# Nanobody replacements against QueG

The target is tRNA epoxyqueuosine(34) reductase QueG from Betaproteobacteria, possibly just one domain of it: MSLIELFVWDEGVFKEKLAGSAIYRIGHEQWLRNIAVALGNAPVSLEIIEALRARSAHVSEMVREHVAWALARHGVAV

The starting binder is a nanobody, numbered sequentially along its chain: DVQLQESGGGSVQAGGSLTLSCTASGLDLSIYAVGWYRQAPGKERELIATILVNGKTLYKDSVQGRFIITRDNTGDNTKSTVTLQMNRLKPEDTAVYYCNTPRVNPARDTWGQGTRVTVSS

Predicted structure:
Amino acid sequence: MSLIELFVWDEGVFKEKLAGSAIYRIGHEQWLRNIAVALGNAPVSLEIIEALRARSAHVSEMVREHVAWALARHGVAV
Amino acid sequence: DVQLQESGGGSVQAGGSLTLSCTASGLDLSIYAVGWYRQAPGKERELIATILVNGKTLYKDSVQGRFIITRDNTGDNTKSTVTLQMNRLKPEDTAVYYCNTPRVNPARDTWGQGTRVTVSS
């Protein structure tokens, strides 16, 4: 399963898919932050830029900051 | 607010070519990433090609090898243009085409009228 596929999970899907795993305890907010960092370090693609931009207005400041960092790493100006 | 103007759309038979242009008055396109988007009837707008500030180009798989995005920076940056050369057009390329400078937050994107491309079989 690709990073992009994991990144588009909303909180409900995250809880359903990861119930009973150690990863579940980090929560959806940290799930998104961690994947945003990975996407920022991945080879650039249109799909990555689109996926990151879709999360750029997330309610969590932590998620917004890491999404913005990842986009900037790929050459998308604010 | 800044808007980019699209031109060059039209009707063409499958296998044909079109060149779209993207201009902005008073804006230096050479310091922005510039993307071409398209919206087919009943579908969401999708980013299909971009040219990054460093000149790197990215394409969606559906257009890779057929579409070429270029930026013309002739040393007078007040007249920079971005073009999309579309070759070997297919009916599925039928859409309204837009250019934009993709923002970190897409809610801040502004959209012009676009330029309609119709490809008949």
């Amino acid at each position: 399963m690709s990073l992009i596929e994991l990144f588009v999970w909303d909180e409900g899907v995250f809880k359903e898919k990861l119930a009973g795993s150690a990863i579940y305890r980090i929560g959806h907010e940290q799930w998104l932050r961690n994947i945003a960092v990975a996407l920022g370090n991945a080879p650039v693609s249109l799909e990555i830029i689109e996926a990151l931009r879709a999360r750029s207005a997330h309610v969590s400041e932590m998620v917004r900051e890491h999404v913005a960092w990842a986009l900037a790493r790929h050459g998308v100006a604010v | 607010d800044v808007q980019l103007q699209e031109s060059g759309g039209g009707s063409v038979q499958a296998g044909g070519s079109l060149t779209l242009s993207c201009t902005a008055s008073g804006l230096d396109l050479s310091i922005y990433a510039v993307g071409w988007y398209r919206q087919a009837p009943g579908k969401e707008r999708e980013l299909i090609a971009t040219i990054l500030v460093n000149g790197k180009t990215l394409y969606k798989d559906s257009v890779q090898g057929r579409f070429i995005i270029t930026r013309d920076n002739t040393g007078d940056n007040t007249k920079s243009t971005v073009t999309l050369q579309m070759n070997r057009l297919k009916p599925e390329d039928t859409a309204v085409y837009y250019c934009n400078t993709p923002r970190v937050n897409p809610a801040r994107d502004t959209w012009g009228q676009g330029t309609r491309v119709t490809v008949s079989s």

Every structure and binding outcome here is a computed prediction, and none has been measured.

## Trial 1: L52F

Leu52, in the binder's CDR2, only grazes the target's His74. Does L52F, which puts an aromatic ring there, strengthen binding?

No, predicted binding gets weaker, and the starting sequence remains the working design. The model finds no reliable pose, so the new contacts are unknown. The rigid ring may fit this spot less well than leucine.

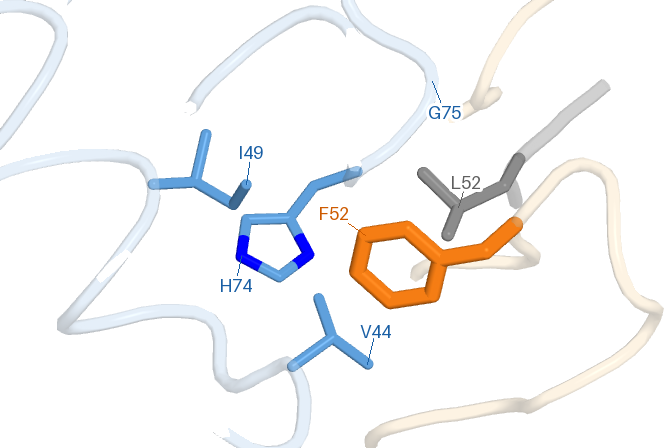
L52F near the target's Val44, Ile49, His74 and Gly75, with the old side chain gray, the new one orange and target residues blue. Only one of the repeated predictions is pictured each time, with dashes for its possible hydrogen bonds; the text counts only contacts that most of the models share.

## Trial 2: K56W and L58Q

In CDR2, Lys56 rests against the target's Val44, while Leu58 lies on Val44, Ser45 and Leu46. Are K56W and L58Q together an upgrade over the working design?

No, they are a predicted downgrade, with no dependable pose. Polar glutamine may suit this largely hydrophobic patch poorly, or tryptophan may crowd it; the pair cannot separate these possibilities.

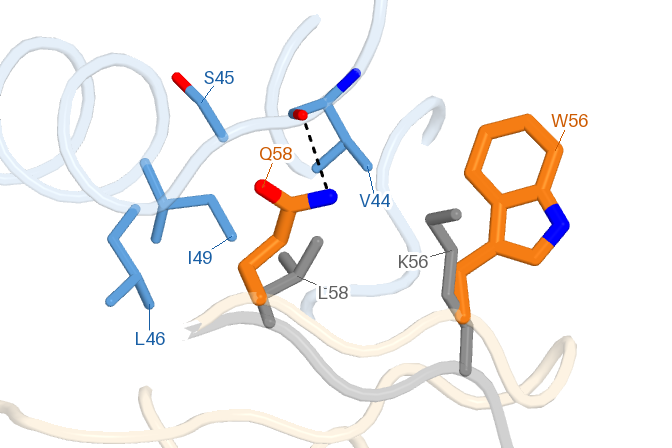
K56W and L58Q beside the target's Val44, Ser45, Leu46 and Ile49.

## Trial 3: L58Y and N105F

The binder's Leu58 covers the target's Val44 to Leu46, and Asn105 in CDR3 brushes Ser56 and Ala57. After L58Y and N105F make both aromatic, does the binder hold on more or less avidly?

Far less avidly, the prediction suggests, and the binder's placement becomes uncertain. Tyrosine could be too bulky for the surface that leucine covers, though the phenylalanine may share the blame.

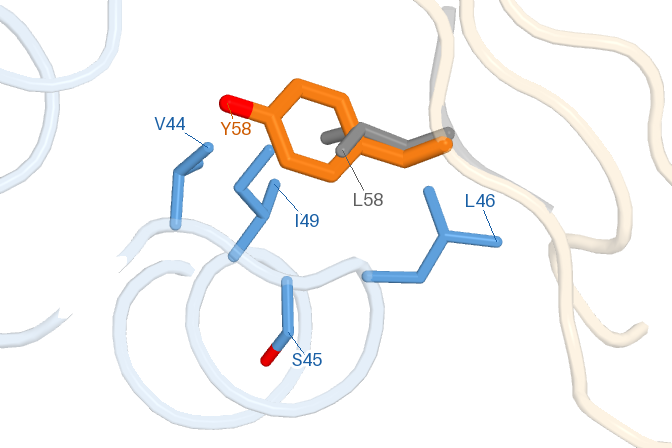
L58Y, with the variant laid onto the earlier design's pose, by the target's Val44, Ser45, Leu46 and Ile49.

## Trial 4: L52R

The binder's Leu52 sits just within reach of the target's His74. Does L52R, bringing a long, positively charged side chain, strengthen binding?

No, binding is expected to weaken, and no trustworthy pose emerges. A charge is costly to shield from water without a partner, but phenylalanine also loses here, so the absence of leucine may matter more.

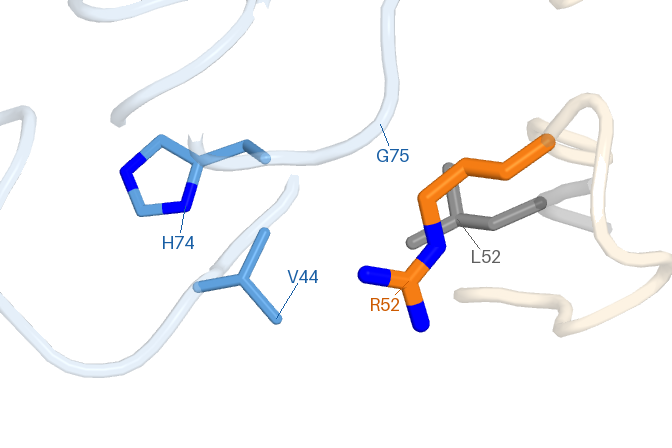
L52R with the target's Val44, His74 and Gly75.

## Trial 5: L52W

L52W trades the same leucine, with its faint contact to the target's His74, for the largest aromatic side chain. Is it an upgrade?

No, it is modelled as a downgrade, again without a settled pose. More hydrophobic surface helps only where its shape fits, and neither ring tried here appears to substitute for leucine.

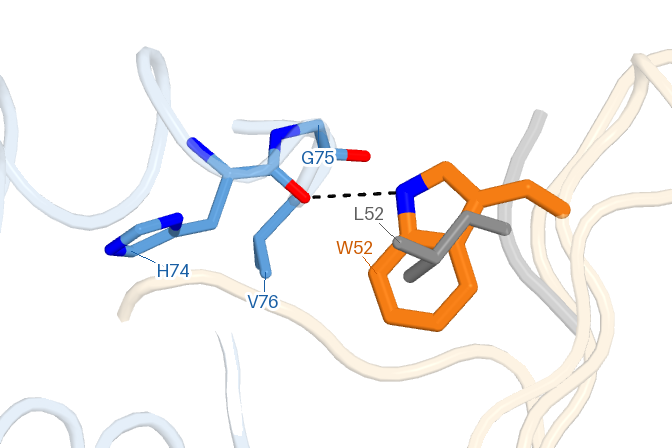
L52W next to the target's His74, Gly75 and Val76.

## Trial 6: R103T and V104Q

In CDR3, Arg103 hydrogen-bonds through its backbone to the target's Arg53. Val104 does likewise with Ser56 and nestles against Ala68, Leu71 and Val78. After R103T and V104Q, does the binder bind more or less avidly?

Apparently neither; predicted binding looks unchanged, and the working design stays. Both hydrogen bonds survive, plausibly because they use the binder's main chain. Gln104 loses Val78 but still meets Ala68 and Leu71, perhaps through its nonpolar stem.

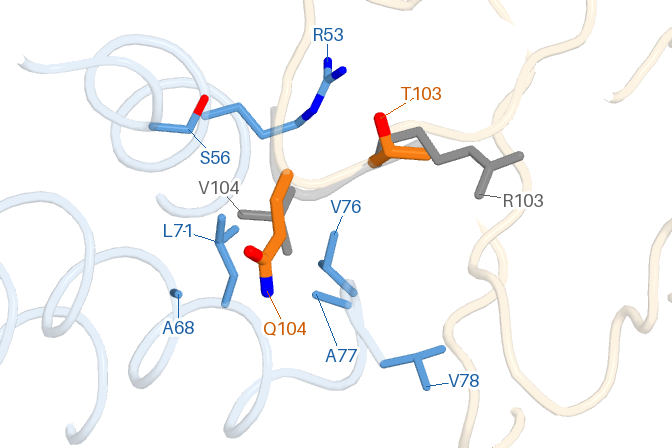
R103T and V104Q among the target's Arg53, Ser56, Ala68, Leu71 and Val78.

## Trial 7: L52G

L52G removes the binder side chain that skims the target's His74 and makes the backbone more flexible. Does it strengthen binding?

No, computed binding gets weaker, and the pose is unresolved. Excess bulk cannot explain this loss. Leucine may support the shape of CDR2, which glycine would leave looser.

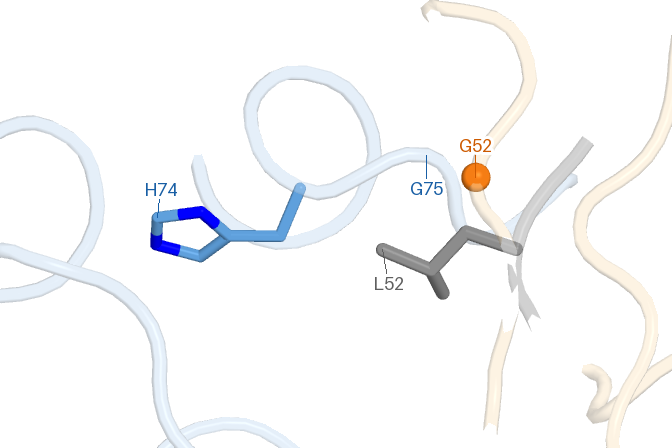
L52G opposite the target's His74 and Gly75.

## Trial 8: R103L and N105W

The binder's Arg103 has a backbone hydrogen bond to the target's Arg53, and Asn105 lightly meets Ser56 and Ala57. Are the hydrophobic replacements R103L and N105W an upgrade?

No, they are a predicted sideways move and are not kept. Leu103 loses the hydrogen bond and only brushes Arg53, Ser56 and Val76, while Trp105 finds no lasting contact. The binder's Val104 gives up its bond to Ser56 and its packing on Leu71, and Pro106 leaves Arg53.

In exchange, the binder's Ala33 meets the target's Val76, and Val53 settles on Gly75 with a hydrogen bond between their backbones. The gains and losses seem to cancel.

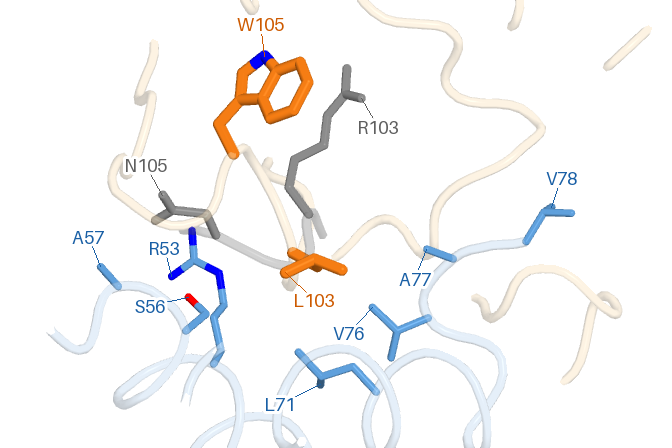
R103L and N105W near the target's Arg53, Ser56, Ala57 and Val76.

## Trial 9: L52A

L52A shortens the binder's Leu52, a marginal neighbor of the target's His74, to a methyl group without adding glycine's flexibility. Does the binder then bind more or less avidly?

Less avidly, by prediction, and with no convincing pose. Larger, smaller and charged residues all lose here, which suggests that leucine's particular size and shape matter. Its slight contact with His74 does not explain such sensitivity.

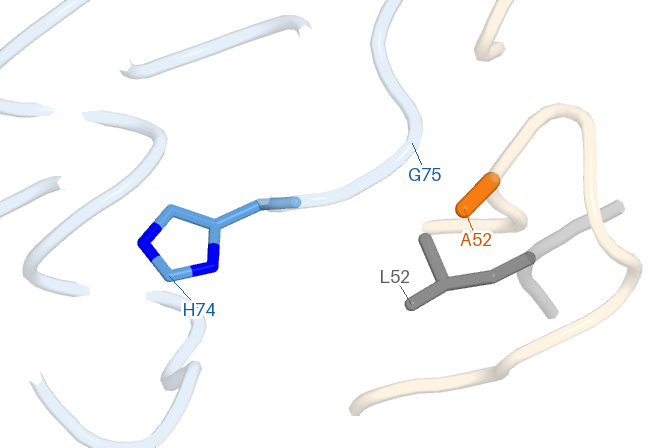
L52A alongside the target's His74 and Gly75.

## Trial 10: P106A

Pro106 in CDR3 leans on the target's Arg53. Does P106A, which frees the backbone from proline's ring, strengthen binding?

No, modelled binding stays about the same, so proline remains. Ala106 trades the Arg53 contact for a backbone hydrogen bond to Ser56, and the binder's Pro102 gains contact with Val76. Alanine has a backbone NH that proline lacks, but any benefit may be offset by lost packing and rigidity.

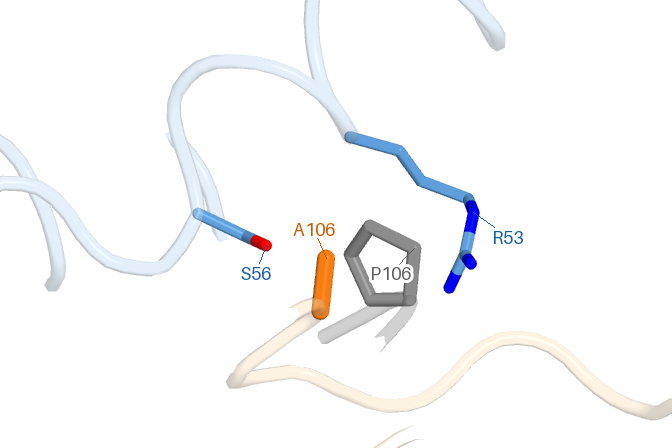
P106A by the target's Arg53 and Ser56.

## Trial 11: L58M

The binder's Leu58 spans the target's Val44, Ser45 and Leu46. Is L58M, which keeps the position hydrophobic but makes it longer and unbranched, an upgrade?

No, it is a computed downgrade, and the binder cannot be placed with confidence. This lone replacement suggests that hydrophobicity is not enough at position 58. A compact, less flexible side chain may fit better.

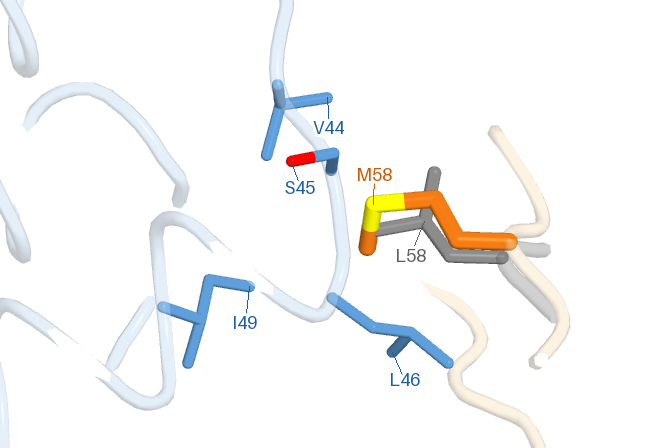
L58M facing the target's Val44, Ser45, Leu46 and Ile49.

## Trial 12: Y59M and N105L

Tyr59 in CDR2 just reaches the target's Leu46, and Asn105 in CDR3 grazes Ser56 and Ala57. After Y59M and N105L, does the binder bind more or less avidly?

Less avidly, according to the model, which gives no firm pose. Such light contacts do not account for the drop. Tyrosine may help support the nanobody's own fold, but either replacement could be responsible.

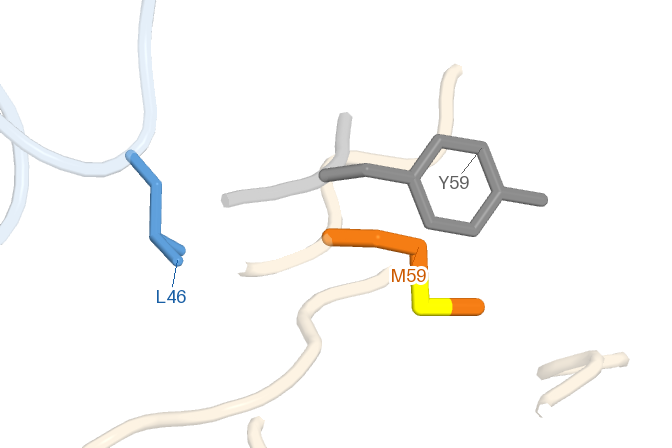
Y59M near the target's Leu46.

## Trial 13: P102L and N105R

In CDR3, Pro102 presses on the target's Arg53, while Asn105 sits at the edge of Ser56 and Ala57. Do P102L and N105R strengthen binding?

Yes, predicted binding is far stronger, and both enter the working design. Leu102 lightly touches Ile49, Arg53, Val76 and Ala77. Arg105 lies close to the target's Arg64, a pairing of like charges that would normally be unfavorable.

These contacts do not explain so large a gain. Removing proline might let CDR3 settle differently, but neither replacement is tested alone, so the credit belongs to the pair.

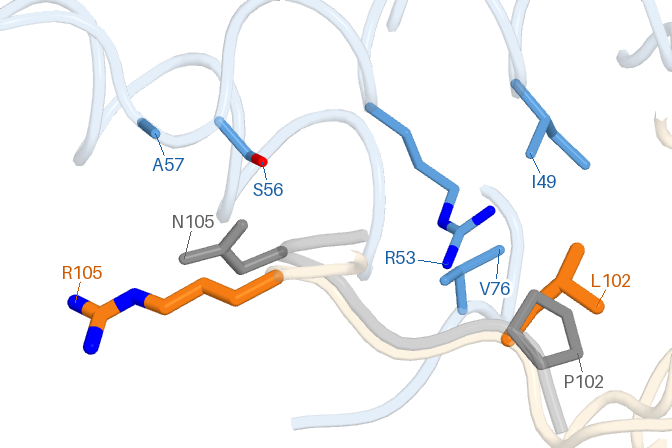
P102L and N105R with the target's Ile49, Arg53, Ser56, Ala57 and Val76.

## Trial 14: L58P

The binder's Leu58 lies across the target's Val44, Ser45 and Leu46. Is L58P, which introduces a small ring that constrains the backbone, an upgrade over the working design?

Yes, it is a predicted upgrade and is carried forward. Pro58 keeps Ser45 and Leu46, although both it and the binder's Lys56 lose their packing on Val44. Elsewhere in CDR2, Leu52 now rests on the target's Ile49, and Val53 lies against Gly75 with a hydrogen bond between backbones.

Compact proline may let the loop seat more snugly. That would also fit the losses seen in variants carrying the longer methionine, glutamine or tyrosine here.

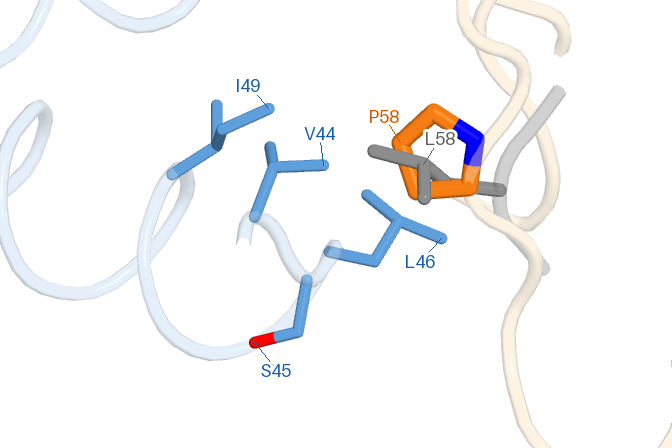
L58P against the target's Val44, Ser45, Leu46 and Ile49.

## Trial 15: A33E and R103W

In the working design, Ala33 in CDR1 contacts the target's Val76. Arg103 in CDR3 rests on Val78 and keeps its backbone bond to Arg53. After A33E and R103W, does the binder bind more or less avidly?

Much less avidly, the model indicates, with no credible pose, and both are discarded. Glutamate may force a charge against hydrophobic Val76, and tryptophan may crowd the end of the target chain. Their separate effects are unknown.

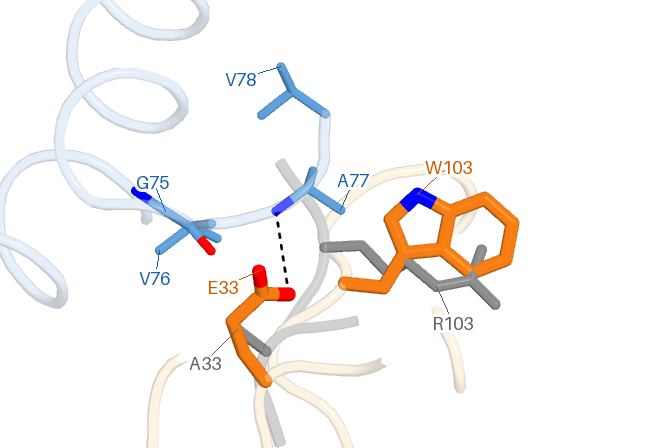
A33E and R103W beside the target's Gly75, Val76, Ala77 and Val78.

## Trial 16: V53T

Val53 in CDR2 lies against the target's Gly75, and their backbones share a hydrogen bond. Does V53T, which swaps a methyl group for a hydroxyl, strengthen binding?

Yes, it strengthens predicted binding and is kept. Thr53 retains both interactions and adds a side-chain hydrogen bond to the backbone of Gly75. Threonine has nearly the same shape as valine, so it probably gains this bond without disturbing the fit.

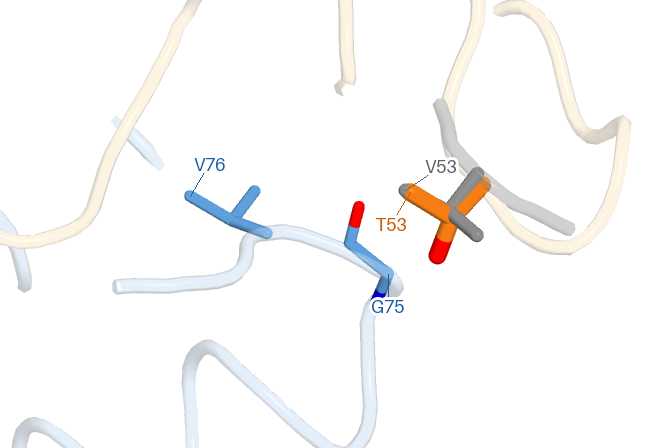
V53T at the target's Gly75 and Val76.

## What does this target want from a binder?

The best design carries V53T, L58P, P102L and N105R. It is predicted to bind far better than the start, with a confidently modelled interface.

Its sequence is: DVQLQESGGGSVQAGGSLTLSCTASGLDLSIYAVGWYRQAPGKERELIATILTNGKTPYKDSVQGRFIITRDNTGDNTKSTVTLQMNRLKPEDTAVYYCNTLRVRPARDTWGQGTRVTVSS

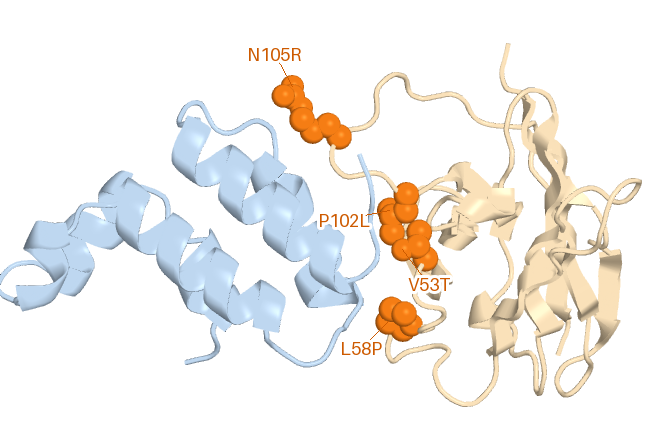
The whole final complex, with the target pale blue, the binder pale orange and side chains that differ from the start as orange spheres.

The predictions favor compact side chains on the patch around the target's Leu46. The binder's Leu47, Thr50 and Pro58 all meet that residue, and Lys56 again touches Val44. Leucine is preferred at binder position 52, where it rests on the target's Ile49 and Gly75.

The target's last few residues offer backbone hydrogen bonds and hydrophobic surface. The binder's Thr53 bonds twice to Gly75, and small Ala33 meets Val76. Val104 contacts Ala68, Leu71 and Val76 through Val78, and its backbone bonds to Ser56 and Ala77.

Elsewhere in CDR3, the predictions favor Leu102 and Arg105 as a pair, lying on the target's Arg53 and on Ser56 and Ala57, respectively. Arg103 bonds to Arg53 through its backbone, and the side chains at 103, 104 and 106 tolerate some change in the earlier design. Like charges remain close in two places, binder Arg105 by target Arg64 and binder Asp61 by target Glu47, and the effect of relieving them is untested.

The predictions disfavor replacing the binder's Leu52, placing long or bulky residues at 58, and combining glutamate at 33 with tryptophan at 103. Overall, they reward close fit and hydrogen bonds to the target's backbone more than added hydrophobic bulk.